# Designing a minibinder against a TfoX/Sxy family protein

The target is a TfoX/Sxy family protein from a Chloroflexota bacterium.

Target sequence: MAEHAMPSFSKSPPELAERFASVLDSYPQATRRKMFGYPAAFVGGNMATGLFRDRWVVRLPDDQVEAAKASGAESFEPAPGRRMKAFVLIPATDVEDDERIRGWVERGLAHAGSMPTKG

Starting binder sequence: QEEEEEEEEEEEEEELLIAALNFIVFLFIAWIDGEPFEEILQEVEGLNREQLRALLRHVGEFADPMAEEGDENGEELEFLRRLREALLRRLRAQ

Co-folded model of the target and the binder:
Amino acid sequence: MAEHAMPSFSKSPPELAERFASVLDSYPQATRRKMFGYPAAFVGGNMATGLFRDRWVVRLPDDQVEAAKASGAESFEPAPGRRMKAFVLIPATDVEDDERIRGWVERGLAHAGSMPTKG
Amino acid sequence: QEEEEEEEEEEEEEELLIAALNFIVFLFIAWIDGEPFEEILQEVEGLNREQLRALLRHVGEFADPMAEEGDENGEELEFLRRLREALLRRLRAQ
């Protein structure tokens, strides 16, 4: 038993993590940190976007969540029955498109930035 | 045949650990996003004694290595320690 090996936190694919970093390099207003090994970005202490497993997650205003799902975004449910209503999974095909992924990220950053500052 | 059984057991243990991590990540995101810790604990109200013990074990499995190696952000460890204490209290109350 490898006592010194960290338990796997189910890391994102390396190329996805690199792409997240590359995209977020364009948005210096965001503060980046990892949460259990998953990269994430915050504005004013509010989570705007991040990775979970092989998916890219973004926070949206409540009135935009349903429209996003109609456009192919999915509910964010990190554990069975545990849905996080404020977040959606960005469609995988949009993640691969530079203009579309930046649009999603910008919407998340703008929304987080419009929220009351935490701390 | 013994090697196959050990491989199967290791895969099951990994799946349980991953499931526990996913649940813990869900709780942590809610907490860091501003939900009061007491409301987060409502997510464990439906767990029976066996499930609470299993969650408590997995919390320790994540927290102990973080404490030894230091993490990039102390909030994960702080959260896990608070969760561990709350789970212990719930087990004692049952």

All structures and outcomes here are computed predictions, and real binding may differ.

## Trial 1

Problem: The binder changes N to K at position 22, F to E at 28, E to N at 76 and L to H at 80. On the target, N22 touches F52 and R53, F28 touches M35 and F36, E76 holds R33 and F36, and L80 meets F36. What is the expected effect on binding?

Solution: Binding is expected to diminish. The binder shifts, K22 reaches target F76 and P78, and N76 only grazes target R33. E28 and H80 keep their contacts, but these polar side chains probably suit the greasy surface less well.

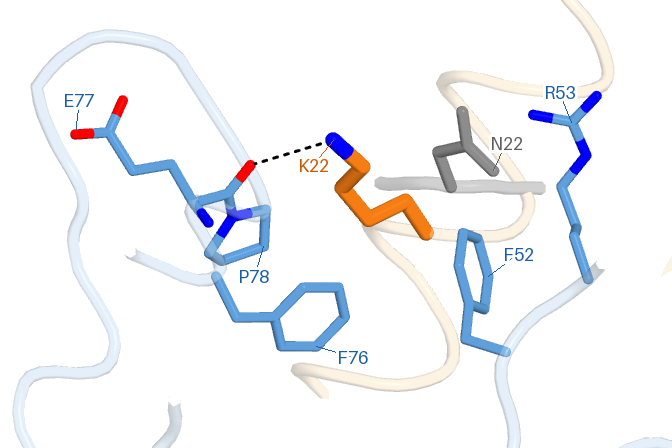
Binder N to K at position 22, with target F52, R53, F76 and P78; close-ups show old side chains gray, new ones orange and target residues blue. In every panel, a dashed line is a polar contact in that particular model; some don't hold up in repeat predictions, and the text doesn't count them.

## Trial 2

Problem: The changes are I to L at position 24, I to D at 29, A to Y at 30 and E to Q at 76. On the target, I24 touches F36, I29 touches F76 and M84, A30 grazes M84, and E76 holds R33 and F36. Is this variant a weaker or stronger partner?

Solution: Much weaker, the prediction suggests, with no reliable placement on the target. Putting a charge into the hydrophobic contact at position 29 is one plausible cause.

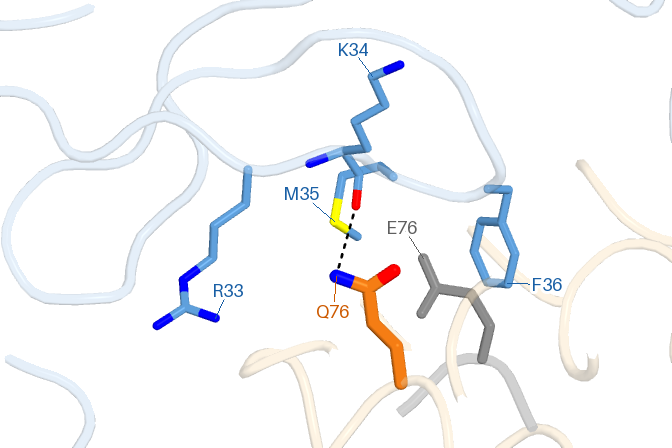
Binder E to Q at position 76, with target R33, M35 and F36.

## Trial 3

Problem: F becomes D at position 28, E becomes K at 61, M becomes L at 66 and L becomes D at 80. F28, M66 and L80 all touch target F36, while E61 has no lasting contact. Is the interaction likely to be reinforced?

Solution: No, it is predicted to be badly undermined. The binder shifts, and L66 and D80 lose touch with the target. D28 stays against target M35 and F36, where an acid is probably a poor substitute for a ring.

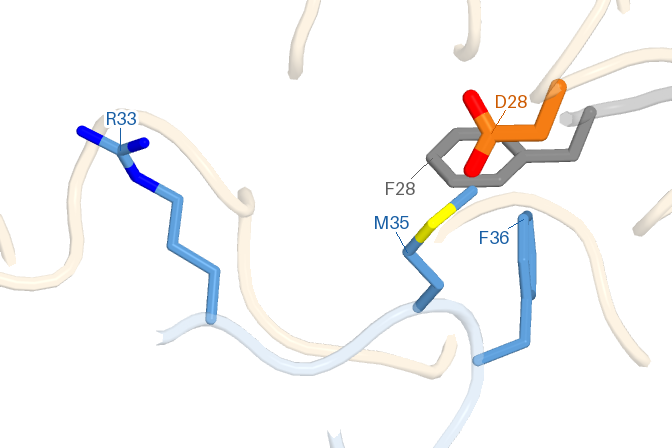
Binder F to D at position 28, with target R33, M35 and F36.

## Trial 4

Problem: The changes are L to I at position 21, F to K at 23, D to N at 33 and L to V at 80. On the target, L21 touches F9, F23 touches A79 and R82, D33 forms salt bridges with R59 and K118, and L80 meets F36. Would this be a gain or a loss for binding?

Solution: A large predicted loss, with no dependable complex. N33 cannot form salt bridges, and K23 may repel target R82.

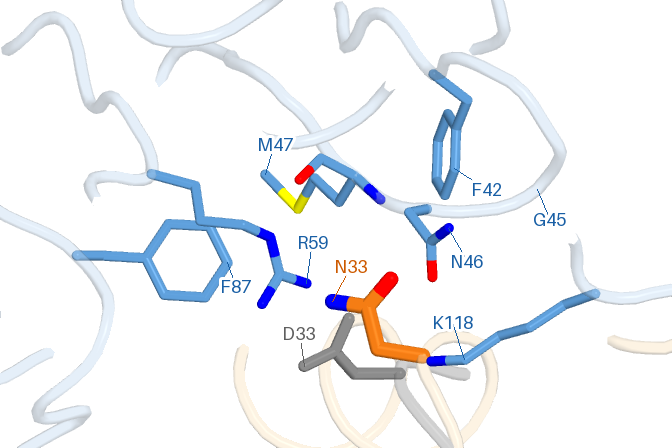
Binder D to N at position 33, overlaid on the earlier design's pose, with target R59 and K118.

## Trial 5

Problem: E becomes D at position 43, E becomes L at 61, F becomes D at 62 and E becomes A at 76. On the target, E43 pairs with R82, F62 touches F9, and E76 holds R33 and F36; E61 is free. How does the variant fare against the best design so far?

Solution: It is predicted to fare far worse. D43 keeps its salt bridge, but the binder shifts and D62 and A76 lose contact. Giving up both an aromatic contact and a charge pair probably hurts.

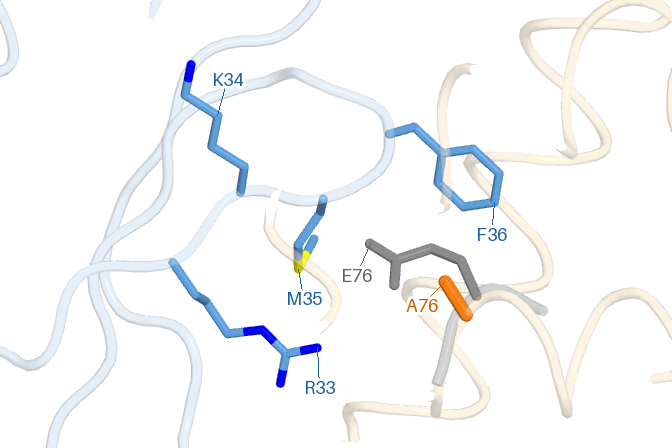
Binder E to A at position 76, with target R33, M35 and F36.

## Trial 6

Problem: L becomes F at position 21 and F becomes Y at 62. Both original residues lie against target F9. What should this do to binding?

Solution: It is expected to have little effect. F21 spreads over target M6, P7, F9, S10 and Y38, while Y62 moves to target P7. Small contact losses elsewhere may offset the wider coverage.

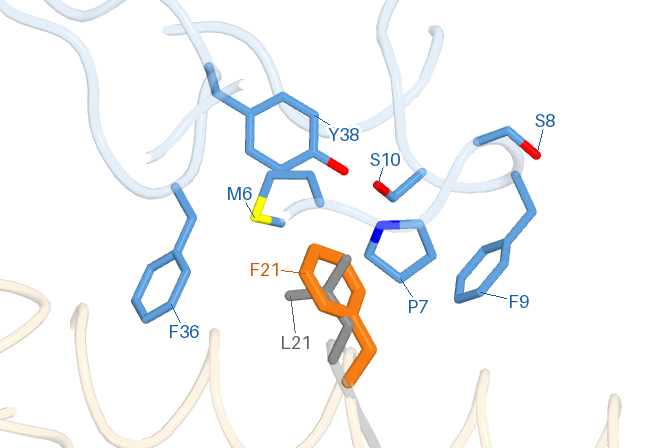
Binder L to F at position 21, with target M6, F9, S10 and Y38.

## Trial 7

Problem: The changes are E to Q at position 43, P to W at 65, N to E at 73 and E to L at 76. E43 pairs with target R82, and E76 holds target R33 and F36; P65 and N73 have no stable contacts. Does this make a weaker or stronger partner?

Solution: A much weaker one, as modelled. The binder shifts, W65 reaches target M6, and E73 pairs with target R33. These gains apparently cannot repay the salt bridges lost at 43 and 76 and the hydrogen bond from 76 to the target backbone.

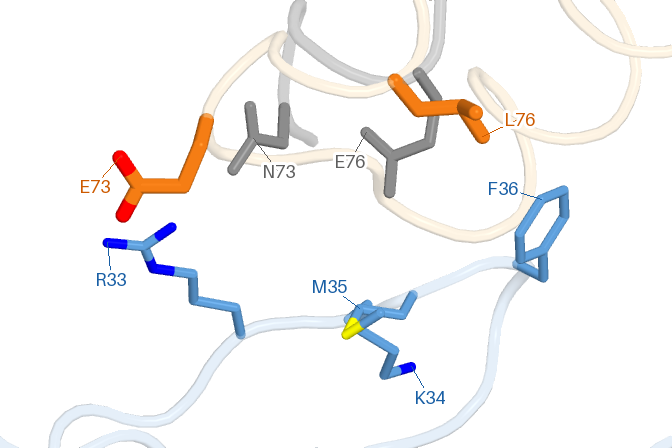
Binder E to L at position 76 and N to E at 73, with target R33 and F36.

## Trial 8

Problem: L becomes Y at position 47, in a loop, and P becomes A at 65, in the third helix. Neither original residue touches the target consistently. Is the interaction likely to be strengthened?

Solution: Yes, it is predicted to be reinforced, and both changes carry forward. A65 rests on target M6, and Y47 grazes target R82. Removing proline may also steady the helix, though the two effects cannot be separated.

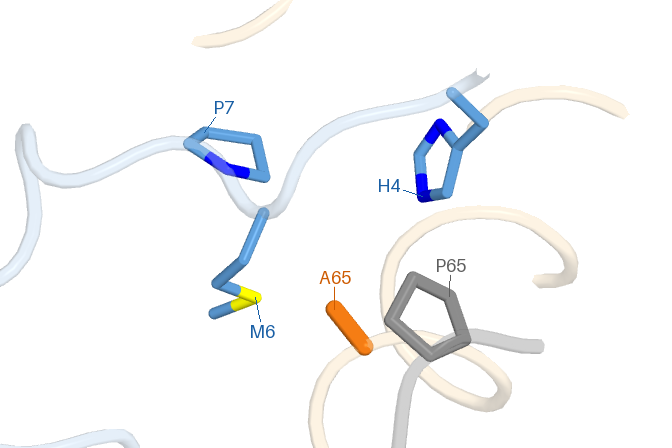
Binder P to A at position 65, with target H4, M6 and P7.

## Trial 9

Problem: The changes are A to Q at position 65, E to N at 69, N to K at 73 and L to F at 80. A65 touches target M6 and L80 touches target F36; the others have no lasting contacts. Is this a gain or a loss?

Solution: A heavy predicted loss. F80 stays on target F36, but Q65 leaves target M6, the binder shifts, and E75 loses its salt bridge to target R33. The larger side chains may disturb the fit.

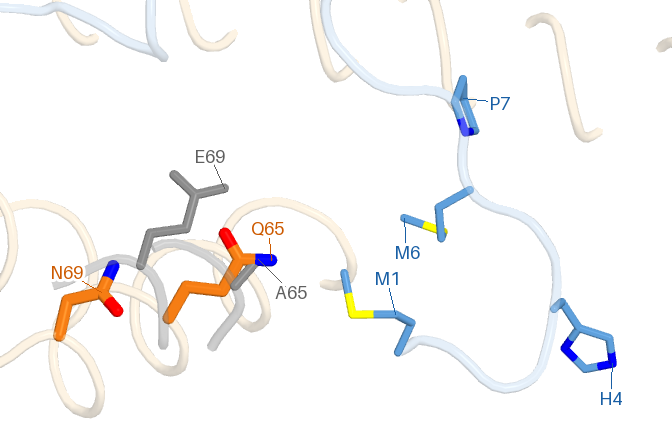
Binder A to Q at position 65 and E to N at 69, with target H4, M6 and P7.

## Trial 10

Problem: L becomes V at position 17, I becomes L at 18, F becomes I at 62 and E becomes L at 76. On the target, L17 grazes P7, I18 grazes R53, F62 touches F9, and E76 holds R33 and F36. How does this compare with the best design so far?

Solution: It fares far worse in the prediction. V17, L18 and I62 settle on target P7, F9 and M6, respectively. L76 touches target F36 but cannot supply the salt bridge or side-chain hydrogen bond, a likely cost, and L80 loses that ring.

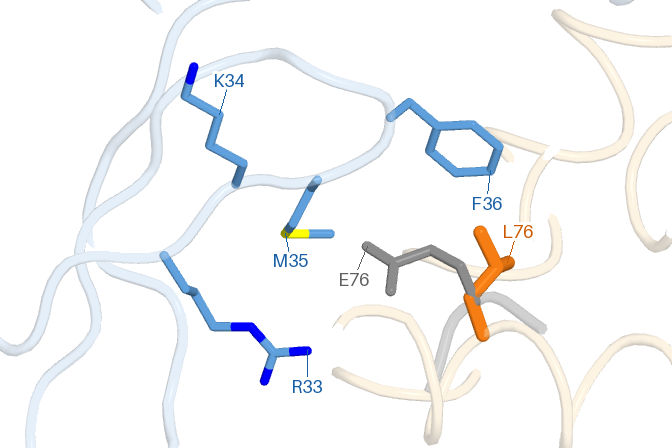
Binder E to L at position 76, with target R33, M35 and F36.

## Trial 11

Problem: The changes are L to I at positions 17 and 21, D to G at 33 and E to L at 43. On the target, L17 grazes P7, L21 touches F9, S10 and F36, D33 pairs with R59 and K118, and E43 pairs with R82. What effect on binding is expected?

Solution: Binding is expected to fall sharply, and no trustworthy complex emerges. Removing both acids plausibly leaves those positive target residues without partners.

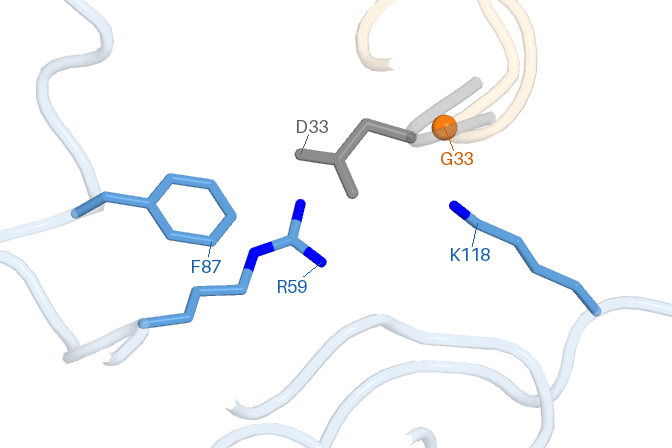
Binder D to G at position 33, with target R59, F87 and K118.

## Trial 12

Problem: D becomes Q at position 33, A becomes M at 65, N becomes K at 73 and L becomes D at 80. On the target, D33 pairs with R59 and K118, A65 touches M6, and L80 touches F36; N73 is free. Is the variant a stronger or weaker partner?

Solution: Far weaker, it appears from the prediction, which cannot place it with confidence. Losing the charge at 33 while adding one beside target F36 may be responsible.

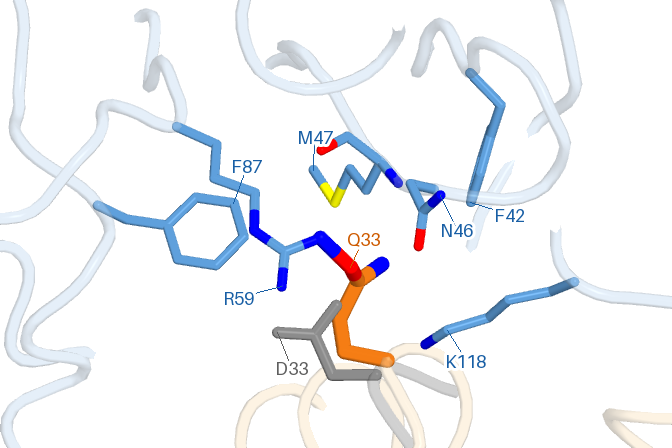
Binder D to Q at position 33, with target F42, R59 and K118.

## Trial 13

Problem: The changes are N to G at position 22, I to Y at 29, E to R at 61 and D to R at 64. On the target, N22 touches F52, I29 touches F76, M84 and F87, and D64 grazes H4; E61 is free. Is the interaction likely to be reinforced?

Solution: Yes, reinforcement is predicted, and all these changes carry forward. Y29 keeps the old contacts and adds target M35 and M47. G22 and R61 only brush the target, and R64 makes no lasting contact. The ring may fill the hydrophobic pocket better, but it is not tested alone.

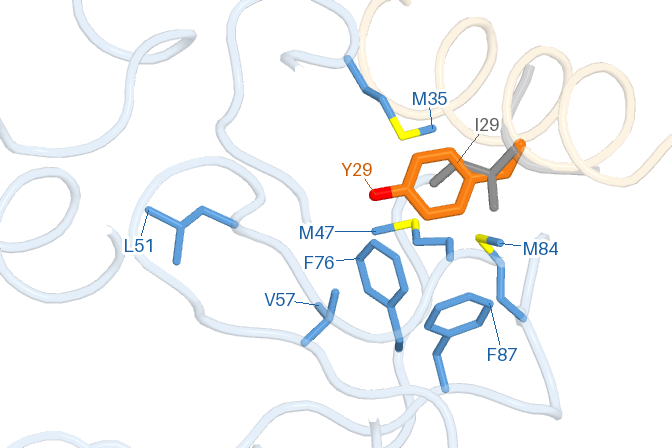
Binder I to Y at position 29, with target M35, M47, F76, M84 and F87.

## Trial 14

Problem: L becomes E at position 17 and D becomes Q at 33. L17 touches target F9, and D33 pairs with target R59 and K118. Would binding gain or lose?

Solution: It is predicted to lose. E17 stays on target F9, and Q33 hydrogen-bonds to target R59, K118 and the G45 backbone. These neutral bonds probably do not replace the salt bridges, though the new charge at 17 could also matter.

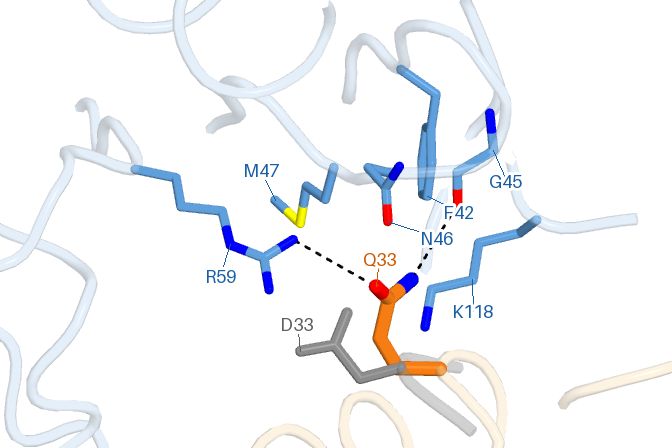
Binder D to Q at position 33, with target G45, R59 and K118.

## Trial 15

Problem: I becomes K at position 18 and L becomes F at 21. I18 touches target F9 and R53, and L21 touches target S10. How does the variant fare against the best design so far?

Solution: About equally, as computed. F21 covers target M6, F9, S10, F36 and Y38. K18 gains a hydrogen bond to target R53 but brings like charges together. As in trial 6, broader contact at 21 comes with no overall benefit.

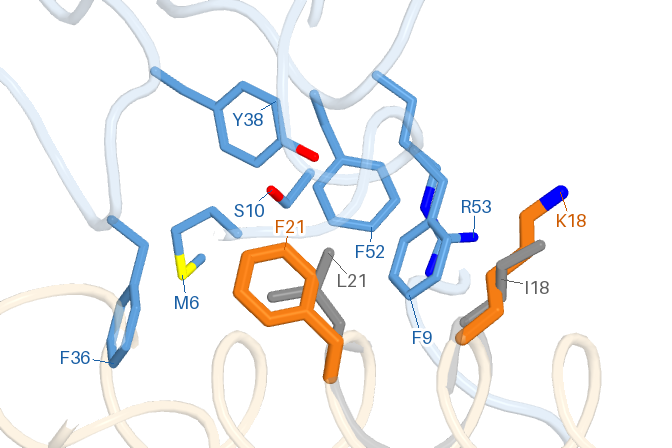
Binder L to F at position 21 and I to K at 18, with target F9, Y38 and R53.

## Trial 16

Problem: D becomes Q at position 33 and A becomes V at 65. D33 pairs with target R59 and K118, and A65 touches target A5 and M6. What is the expected effect?

Solution: Binding is expected to diminish. Q33 still touches both partners but forms no salt bridges, and V65 keeps only target M6. The resemblance to trial 14 points to the missing charge, although valine also suits helices less well than alanine.

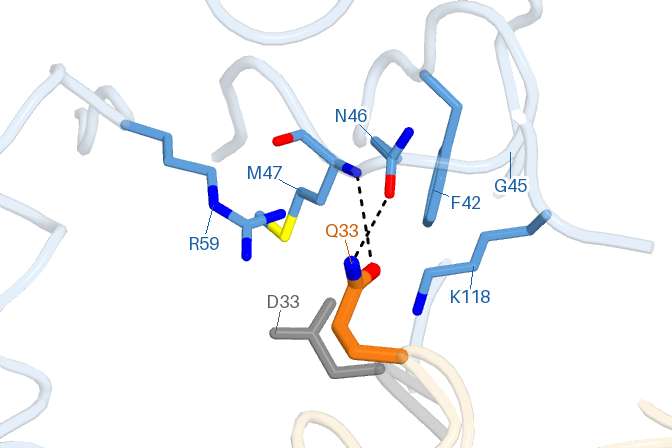
Binder D to Q at position 33, with target M47, R59 and K118.

## Trial 17

Problem: The changes are E to D at position 14, I to D at 24, E to Q at 75 and E to D at 76. On the target, E14 touches F9, I24 touches F36, E75 pairs with R33, and E76 holds R33, M35 and F36. Is this a weaker or stronger partner?

Solution: Much weaker, the prediction indicates. D76 keeps its salt bridge, Q75 retains only a hydrogen bond, and D14 loses contact. The binder shifts, with D24 and V25 leaving target F36. An acid at 24 probably suits that ring poorly.

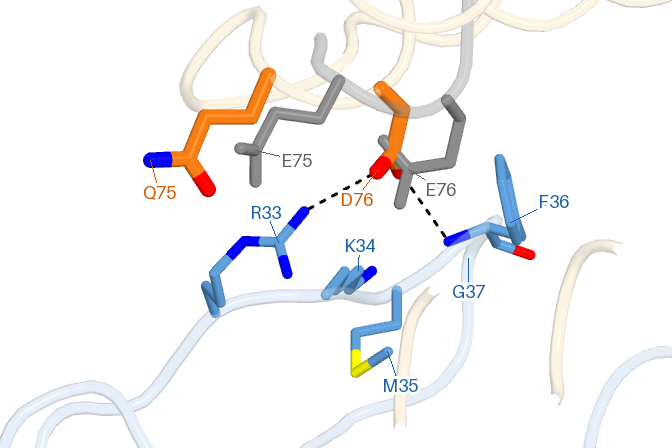
Binder E to D at position 76 and E to Q at 75, with target R33 and F36.

## What this target wants

The best design overall comes from trial 13 and includes the changes from trial 8.

Final binder sequence: QEEEEEEEEEEEEEELLIAALGFIVFLFYAWIDGEPFEEILQEVEGYNREQLRALLRHVGRFARAMAEEGDENGEELEFLRRLREALLRRLRAQ

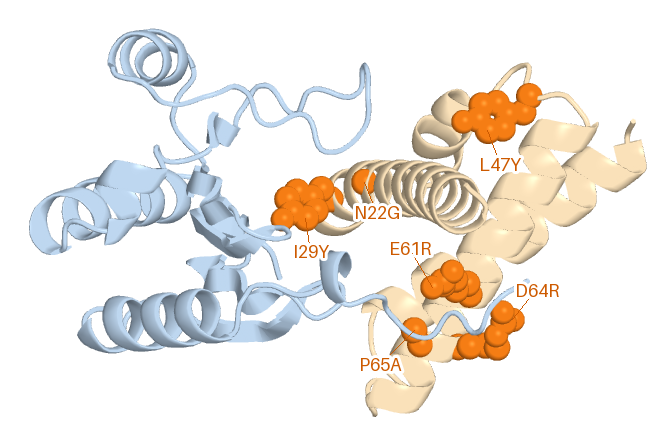
The final complex, with the target pale blue, the binder pale orange and side chains that differ from the start as orange spheres.

The predictions favor a hydrophobic center, carried mainly by the binder's first helix. Binder I24, V25, F28, M66 and L80 surround target F36, F26 rests on target P78, R82 and M84, and Y29 sits among target methionines and phenylalanines. Binder A65 offers a small, helix-friendly side chain to target A5 and M6, while position 21 tolerates leucine or phenylalanine.

Around this center, they favor acids facing the target's positive residues: binder D33 for R59 and K118, E43 for R82, and E75 and E76 for R33. Every variant replacing D33, E76 or L80 is predicted to bind less well, though always alongside other changes.

The predictions argue against neutralizing those acids, putting charges at binder positions 24, 28, 29 or 80, and adding bulk at 65. Extra contacts alone do not ensure better predicted binding.